# Fitting a helical minibinder to an anti-sigma factor

The site on this anti-sigma factor from Actinomycetes poses a mixed chemical problem: its strands and loops set nonpolar valines, prolines and tryptophans beside charged side chains and exposed backbone. A binder must cover the nonpolar surface without leaving polar groups unsatisfied. All structures and effects described here are computed, and none has been confirmed by experiment.

The target sequence, possibly one domain of the protein: MIIPEQVPPGRTLSVDVDGVPPVEPGPGVRVRTLPGMPGIRTWVIDLAPGAEWPGLDVHETCGEAYFVVSGEVIEGDRVHGPGTYVAFGPETSHRPRTETGARVFGFNHDVTA

The starting binder, of 78 residues: QNRATPEQRREARRERREPMRKLREFVRRNPDALEDPAEMRAYLESLLREAKEKGRGYDTWLVMELMLQWDREVEAAQ

Predicted starting complex, target first:
């Protein structure tokens, strides 16, 4: 299955997320990169129970936002359940984790692009 | 407050740029690697190992996506 990194000009795409082969950058962290738009990298991440993003995720020139589809995401001392929209501007950092497992839909936006 | 320090921002900038910079330079110095799927994949695997050993989640994700794209390009060319 070939999934383009960006939606081609003049095209509309629909993608069954569960059909996208994931990569696993850390234990229990499954990332599915979806077709995005210029300057925007779009994804769905599944976190197994107990999983943590591998290393500190630092947003130097790129903002991030995600929506919690299921489960709970722990950001420091905050817990985000389903329906929570979380946004990070450039020059922020975090290391998300979960105890319950979670699915998040999100994107990174390079504000300089 | 989730403000990243200057050191964290510098490291993140290196992390985001380094795998692509290294790959471009490898291909520039070894143009025949584009016609040798095993050689290209071996190099990408070396980048992956480095990123994992350093605990760089973004690099690890980026290199894994590059490896997936490379494998698909190789398959499509057959």
């Amino acid at each position: 299955m070939i999934i383009p990194e960006q939606v081609p000009p003049g095209r509309t795409l629909s993608v069954d997320v569960d059909g996208v082969p994931p990569v696993e950058p850390g234990p229990g962290v499954r990332v599915r990169t979806l077709p995005g738009m210029p300057g925007i990298r779009t994804w769905v991440i599944d976190l197994a129970p107990g999983a943590e993003w591998p290393g500190l995720d630092v947003h130097e020139t790129c903002g991030e936002a995600y929506f919690v589809v299921s489960g709970e995401v722990i950001e420091g001392d905050r817990v985000h359940g389903p329906g929570t929209y979380v946004a990070f501007g450039p020059e922020t950092s975090h290391r998300p984790r979960t105890e319950t497992g979670a699915r998040v839909f999100g994107f990174n936006h390079d504000v300089t692009a | 407050q989730n403000r990243a320090t200057p050191e964290q921002r510098r490291e993140a900038r290196r992390e985001r740029r380094e795998p692509m910079r290294k790959l471009r330079e490898f291909v520039r110095r070894n143009p025949d690697a584009l016609e040798d799927p095993a050689e290209m994949r071996a190099y990408l695997e070396s980048l992956l190992r480095e990123a994992k050993e350093k605990g760089r989640g973004y690099d690890t994700w980026l290199v894994m996506e590059l490896m997936l794209q490379w494998d698909r390009e190789v398959e499509a060319a057959q």

Each trial makes its substitutions in the running best, initially this starting binder, and is compared with it.

## Helix 4 and its neighbours

Trial 1, E65L, gives a far poorer predicted binder. The original glutamate in helix 4 hydrogen-bonds to target T33, which leucine cannot do. The variant cannot be placed reliably on the target, so loss of this polar link is only a plausible explanation.

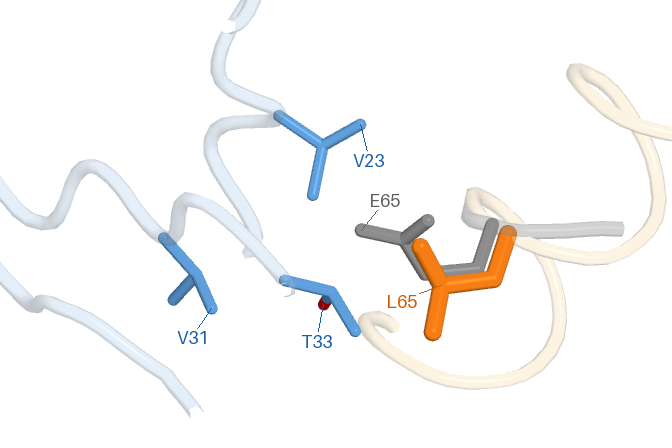
E65L near target V23, V31 and T33, with the old side chain gray, the new one orange and target residues blue. Dashes in these pictures mark polar contacts in a single prediction; the discussion ignores those that don't recur across predictions.

In trial 2, Q1S/G55Q/T60A, predicted affinity is higher, and the variant becomes the running best. Binder position 1 still has no stable contact, while loop residue Q55 grazes target R95 as well as P54 and G55. In helix 4, alanine rests on target P25 as threonine did. Binder K52 now reaches that proline and hydrogen-bonds to the target's E24 backbone, although binder M64 leaves P25 and R16 loses its salt bridge to target D110. No single substitution can be credited.

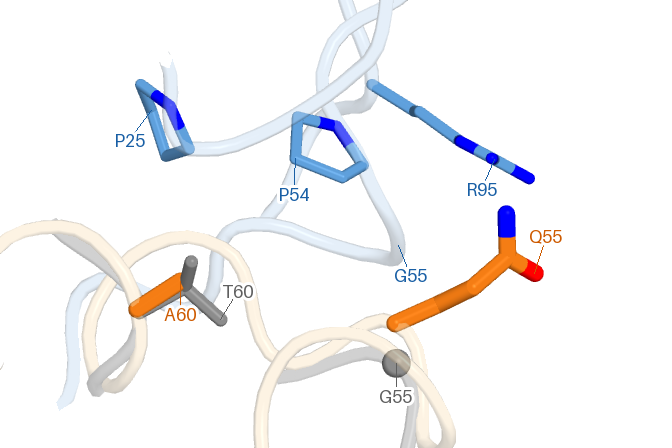
G55Q and T60A with target P25, P54, G55 and R95.

Trial 3, K52R, leaves predicted affinity about the same. From helix 3, arginine keeps the hydrogen bond to the target's E24 backbone but gives up the packing against P25. Either basic side chain seems an adequate donor, and the running best keeps lysine.

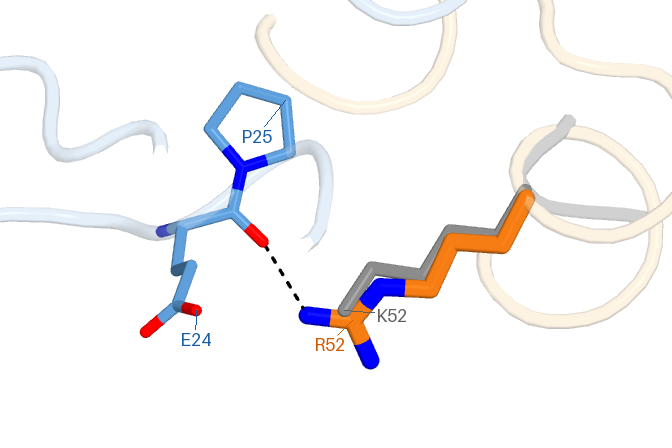
K52R with target E24 and P25.

Trial 4, Y58W, is expected to enhance affinity and is carried forward. Tyrosine at this helix 4 position lies against target R41, whereas tryptophan only brushes R41 and W53. Binder A4 also gains packing against target E91, but these contacts do not clearly explain the improvement.

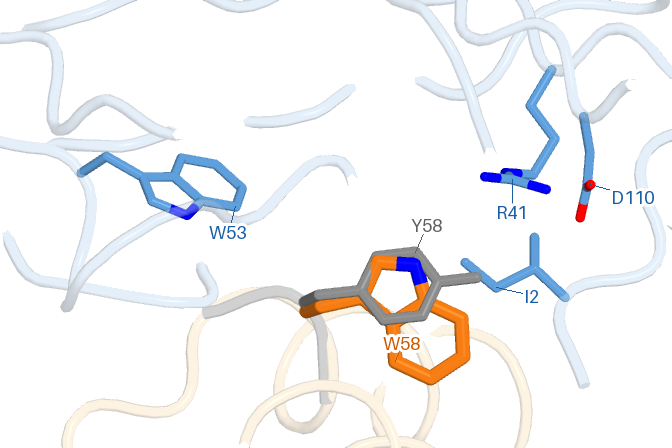
Y58W with target I2, R41, W53 and D110.

## The N-terminal segment and the helix 4 face

With R9Q in trial 5, predicted affinity is essentially unchanged. Glutamine in helix 1 lies against target E60 and E91 as arginine does, but cannot form the salt bridge to E91. That charge pair therefore appears dispensable, though R9 stays in the running best.

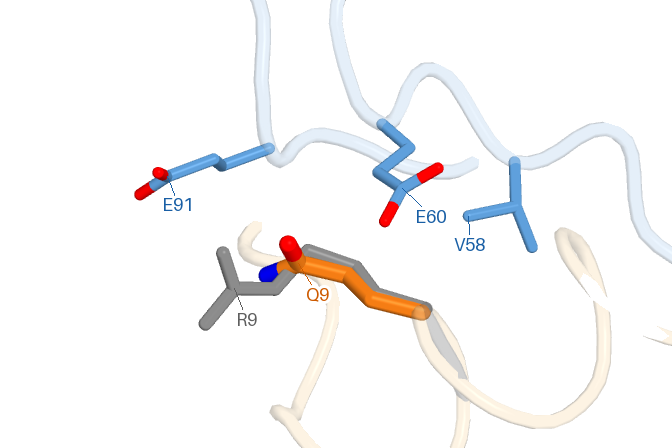
R9Q with target V58, E60 and E91.

Trial 6, A4S/W58I/W61N, is expected to reduce affinity sharply. In the running best, loop residue A4 pairs its backbone with target E91, W58 skims R41 and W53, and W61 covers I2, P25, V31 and W43 while hydrogen-bonding to T33. The variant has no dependable binding position. Exchanging the broad W61 ring for a small amide is a likely cause, but the substitutions are not separated.

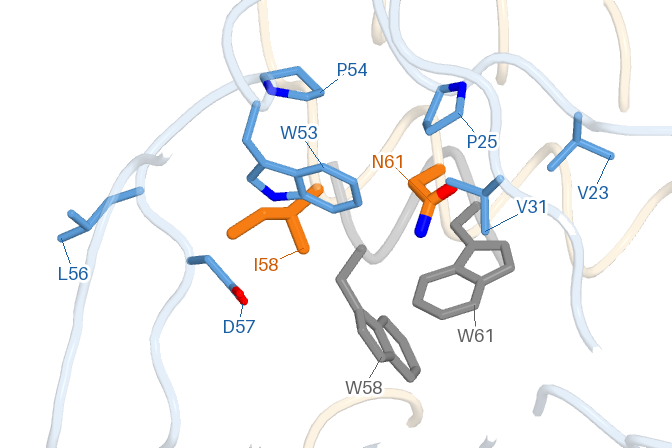
W61N and W58I, overlaid on the earlier design's pose, with target V23, P25, V31, W53, P54, L56 and D57.

Trial 7, N2Q, yields a poorer predicted binder. Both residues in this N-terminal loop pair backbone to backbone with target S93, but only asparagine also bonds to that backbone through its side chain. Glutamine's extra methylene probably carries the amide out of position. Binder L62 also loses contact with target I2.

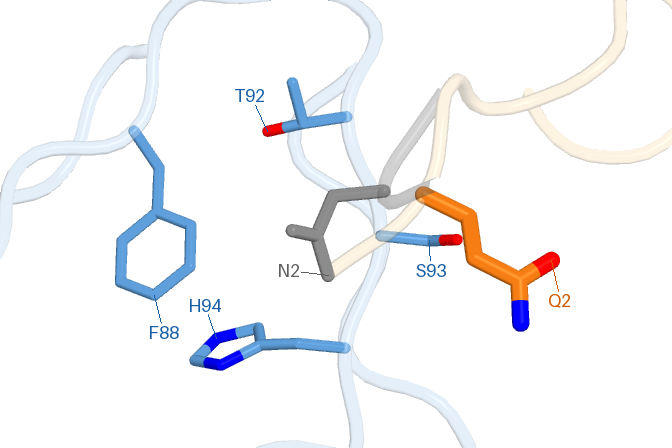
N2Q with target F88, T92, S93 and H94.

For R3Q/R9I/L68T in trial 8, predicted affinity is much lower. Binder position 3 remains marginal to the interface. Isoleucine at 9 keeps contact with target E91 but loses the salt bridge and the packing against E60, while the smaller, polar threonine at 68 lets go of target V23. Since R9Q tolerates losing the salt bridge, lost packing is the likelier cause.

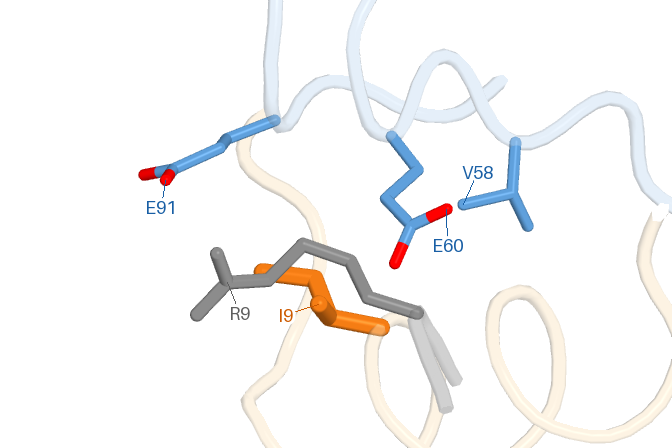
R9I with target V58, E60 and E91.

Trial 9, W61M, lowers predicted affinity. Methionine still meets target P25 and V31 and adds R41, but loses I2, W43 and the hydrogen bond to T33. Binder K52 also releases target E24 and P25, and a new salt bridge from binder E65 to target R41 does not compensate. The indole's breadth and its NH donor both plausibly matter.

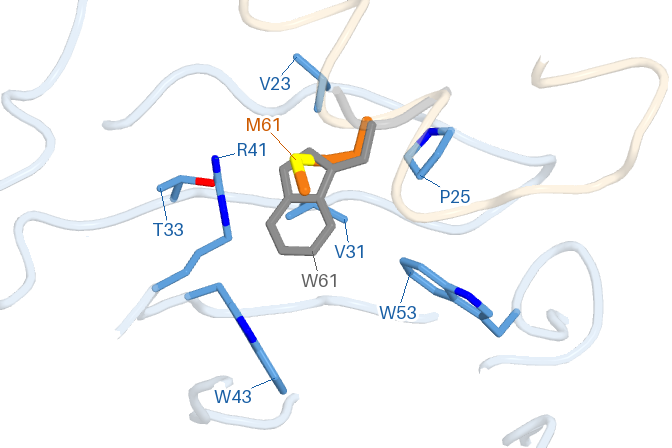
W61M with target V23, P25, V31, T33, R41, W43 and W53.

Trial 10, A12E/R13V/L68F, produces a much poorer predicted binder. Originally, A12 and R13 in helix 1 respectively touch target V58 and form a salt bridge with E60, while L68 lies on target V23. The variant's placement is too uncertain to assign contacts. Added negative charge near target E60, the lost arginine and a bulkier residue at 68 could each contribute.

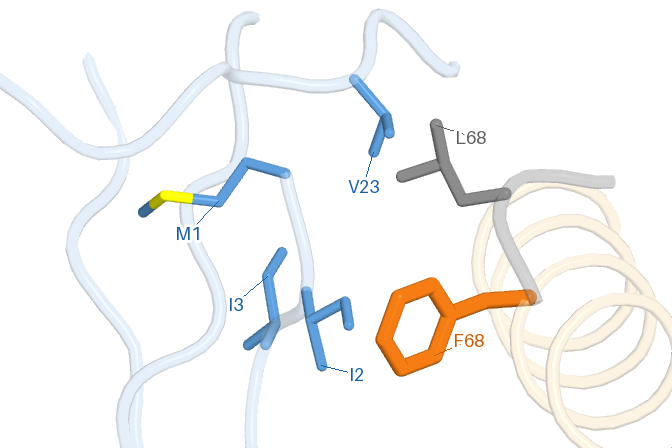
L68F with target M1, I2, I3 and V23.

In trial 11, N2T/R16D/M64I, predicted affinity falls steeply. Threonine at 2 keeps only the backbone pairing with target S93. Aspartate at 16 loses arginine's salt bridge to target D57 and its hydrogen bond to the V58 backbone, and may repel D57. Isoleucine at 64 retains target V23 but not E24, while binder L62 and L68 lose their packing. The individual costs are unknown.

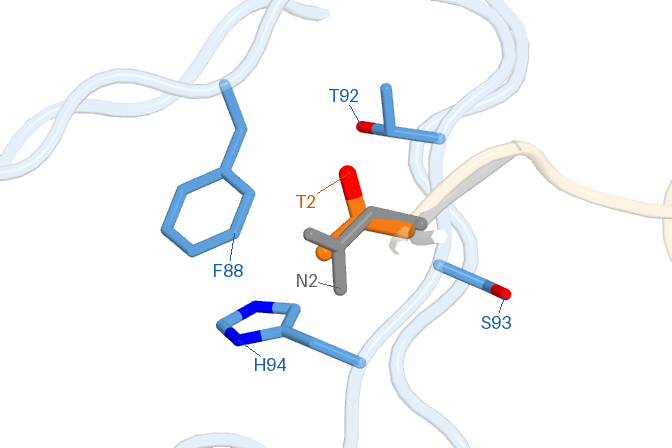
N2T with target F88, T92, S93 and H94.

Trial 12, N2W/E65K/L68K, is expected to reduce affinity. Tryptophan at 2 reaches target E75, R78 and F88 but loses the side-chain bond to S93. Lysine at 65 trades target I2 and T33 for a salt bridge to E5, and lysine at 68 stays on V23. Binder W58 gains packing as W61 loses target W43. The new contacts apparently do not repay those surrendered.

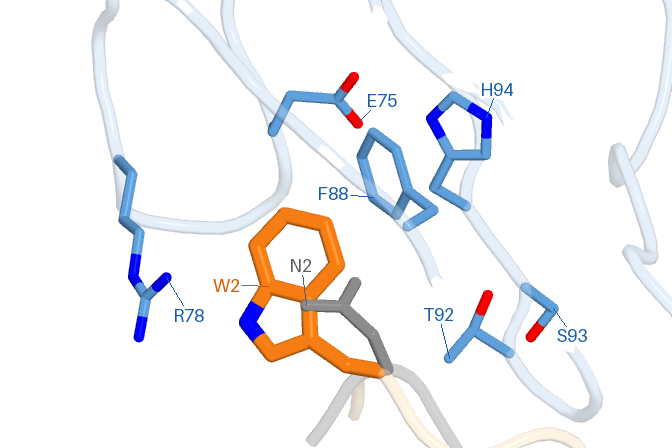
N2W with target E75, R78, F88, T92, S93 and H94.

## Side-chain shape along helices 4 and 1

Trial 13, M64G, gives a better predicted binder and a new running best. Methionine lies on target V23 and E24, whereas glycine hardly reaches V23. Binder W61 and E65 now pack against that valine, and L68 extends to target P21. Although glycine usually destabilizes helices, removing this side chain seems to let helix 4 sit closer.

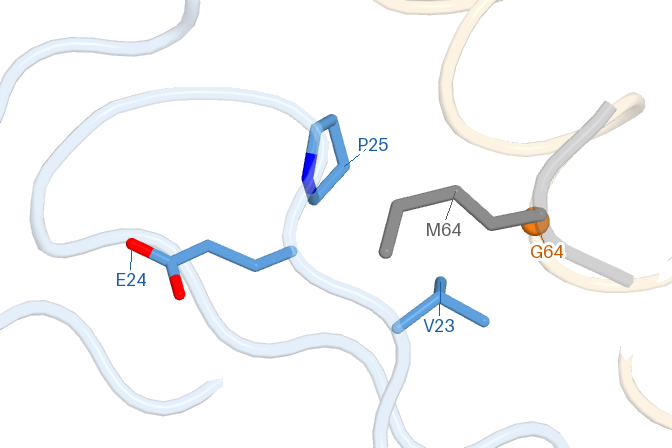
M64G with target V23, E24 and P25.

Trial 14, W58F, makes little difference to predicted affinity, so tryptophan stays. In the running best it now rests on target M1, while phenylalanine only skims R41 and W53. Binder W61 loses target W43 and L62 loses M1, without evident cost. The larger ring appears unnecessary here.

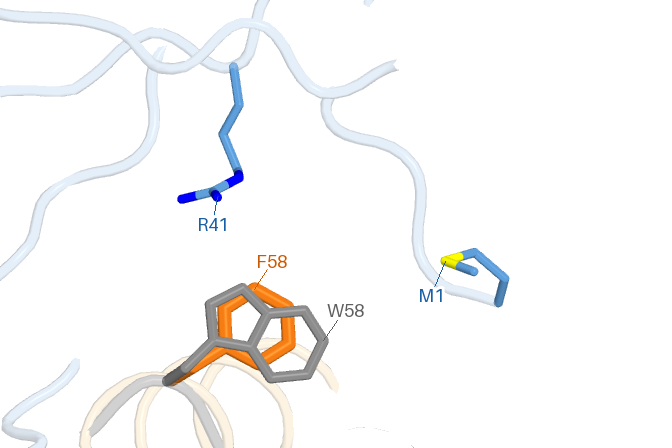
W58F with target M1 and R41.

With R9Y in trial 15, predicted affinity is far lower. Tyrosine keeps the packing against target E60 and E91 and replaces the salt bridge with a hydrogen bond to the E91 backbone. Because glutamine is tolerated, charge loss alone is an unlikely cause. The rigid ring may instead disturb binder A4, which no longer packs against target E91.

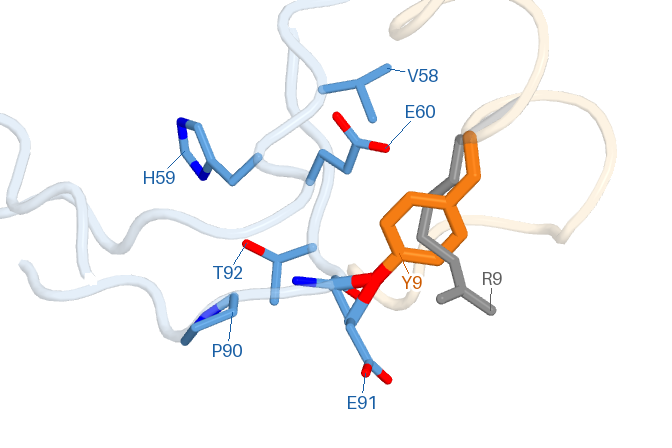
R9Y with target V58, H59, E60, P90, E91 and T92.

Trial 16, G64V, is expected to reduce affinity greatly. Valine packs against target V23, but binder W61 loses that contact and meets W53, while binder L62 leaves target M1 and I2. A branched side chain here probably wedges helix 4 away, consistent with the benefit of removing methionine.

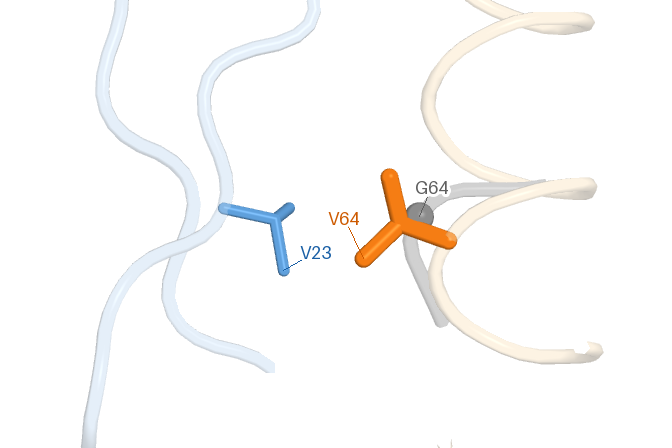
G64V with target V23.

## The complete interface

The best design overall comes from trial 13 and carries Q1S/G55Q/Y58W/T60A/M64G. Its interface is modelled with confidence, and its predicted affinity is far higher than that of the starting binder.

Final sequence: SNRATPEQRREARRERREPMRKLREFVRRNPDALEDPAEMRAYLESLLREAKEKQRGWDAWLVGELMLQWDREVEAAQ

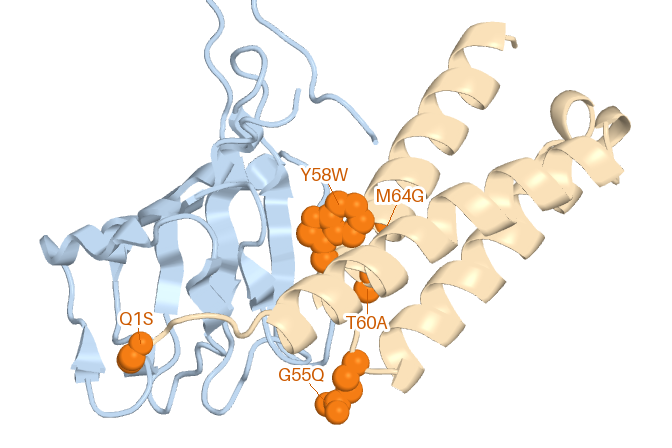
The final complex, with the target pale blue, the binder pale orange and side chains that differ from the start as orange spheres.

The predictions favor a close fit of helix 4 against the target's nonpolar patch. Binder position 61 calls for tryptophan, covering target V23, V31 and W43 and bonding to T33. Glutamate is favored at 65, also bonding to T33, and glycine at 64 leaves room for both. Tryptophan or phenylalanine serves at 58, and lysine or arginine at 52. Leucines at 62 and 68 complete the packing, though neither is varied alone.

At the target's polar edge, the predictions favor asparagine at binder position 2 beside target S93, and a slender, flexible arginine or glutamine at 9. Alanines at 4 and 12 and arginines at 13 and 16 also contact this region, but their support comes only from combined substitutions. They argue against a branched or bulky residue at 64, leucine at 65, tyrosine at 9, and replacing the indole at 61.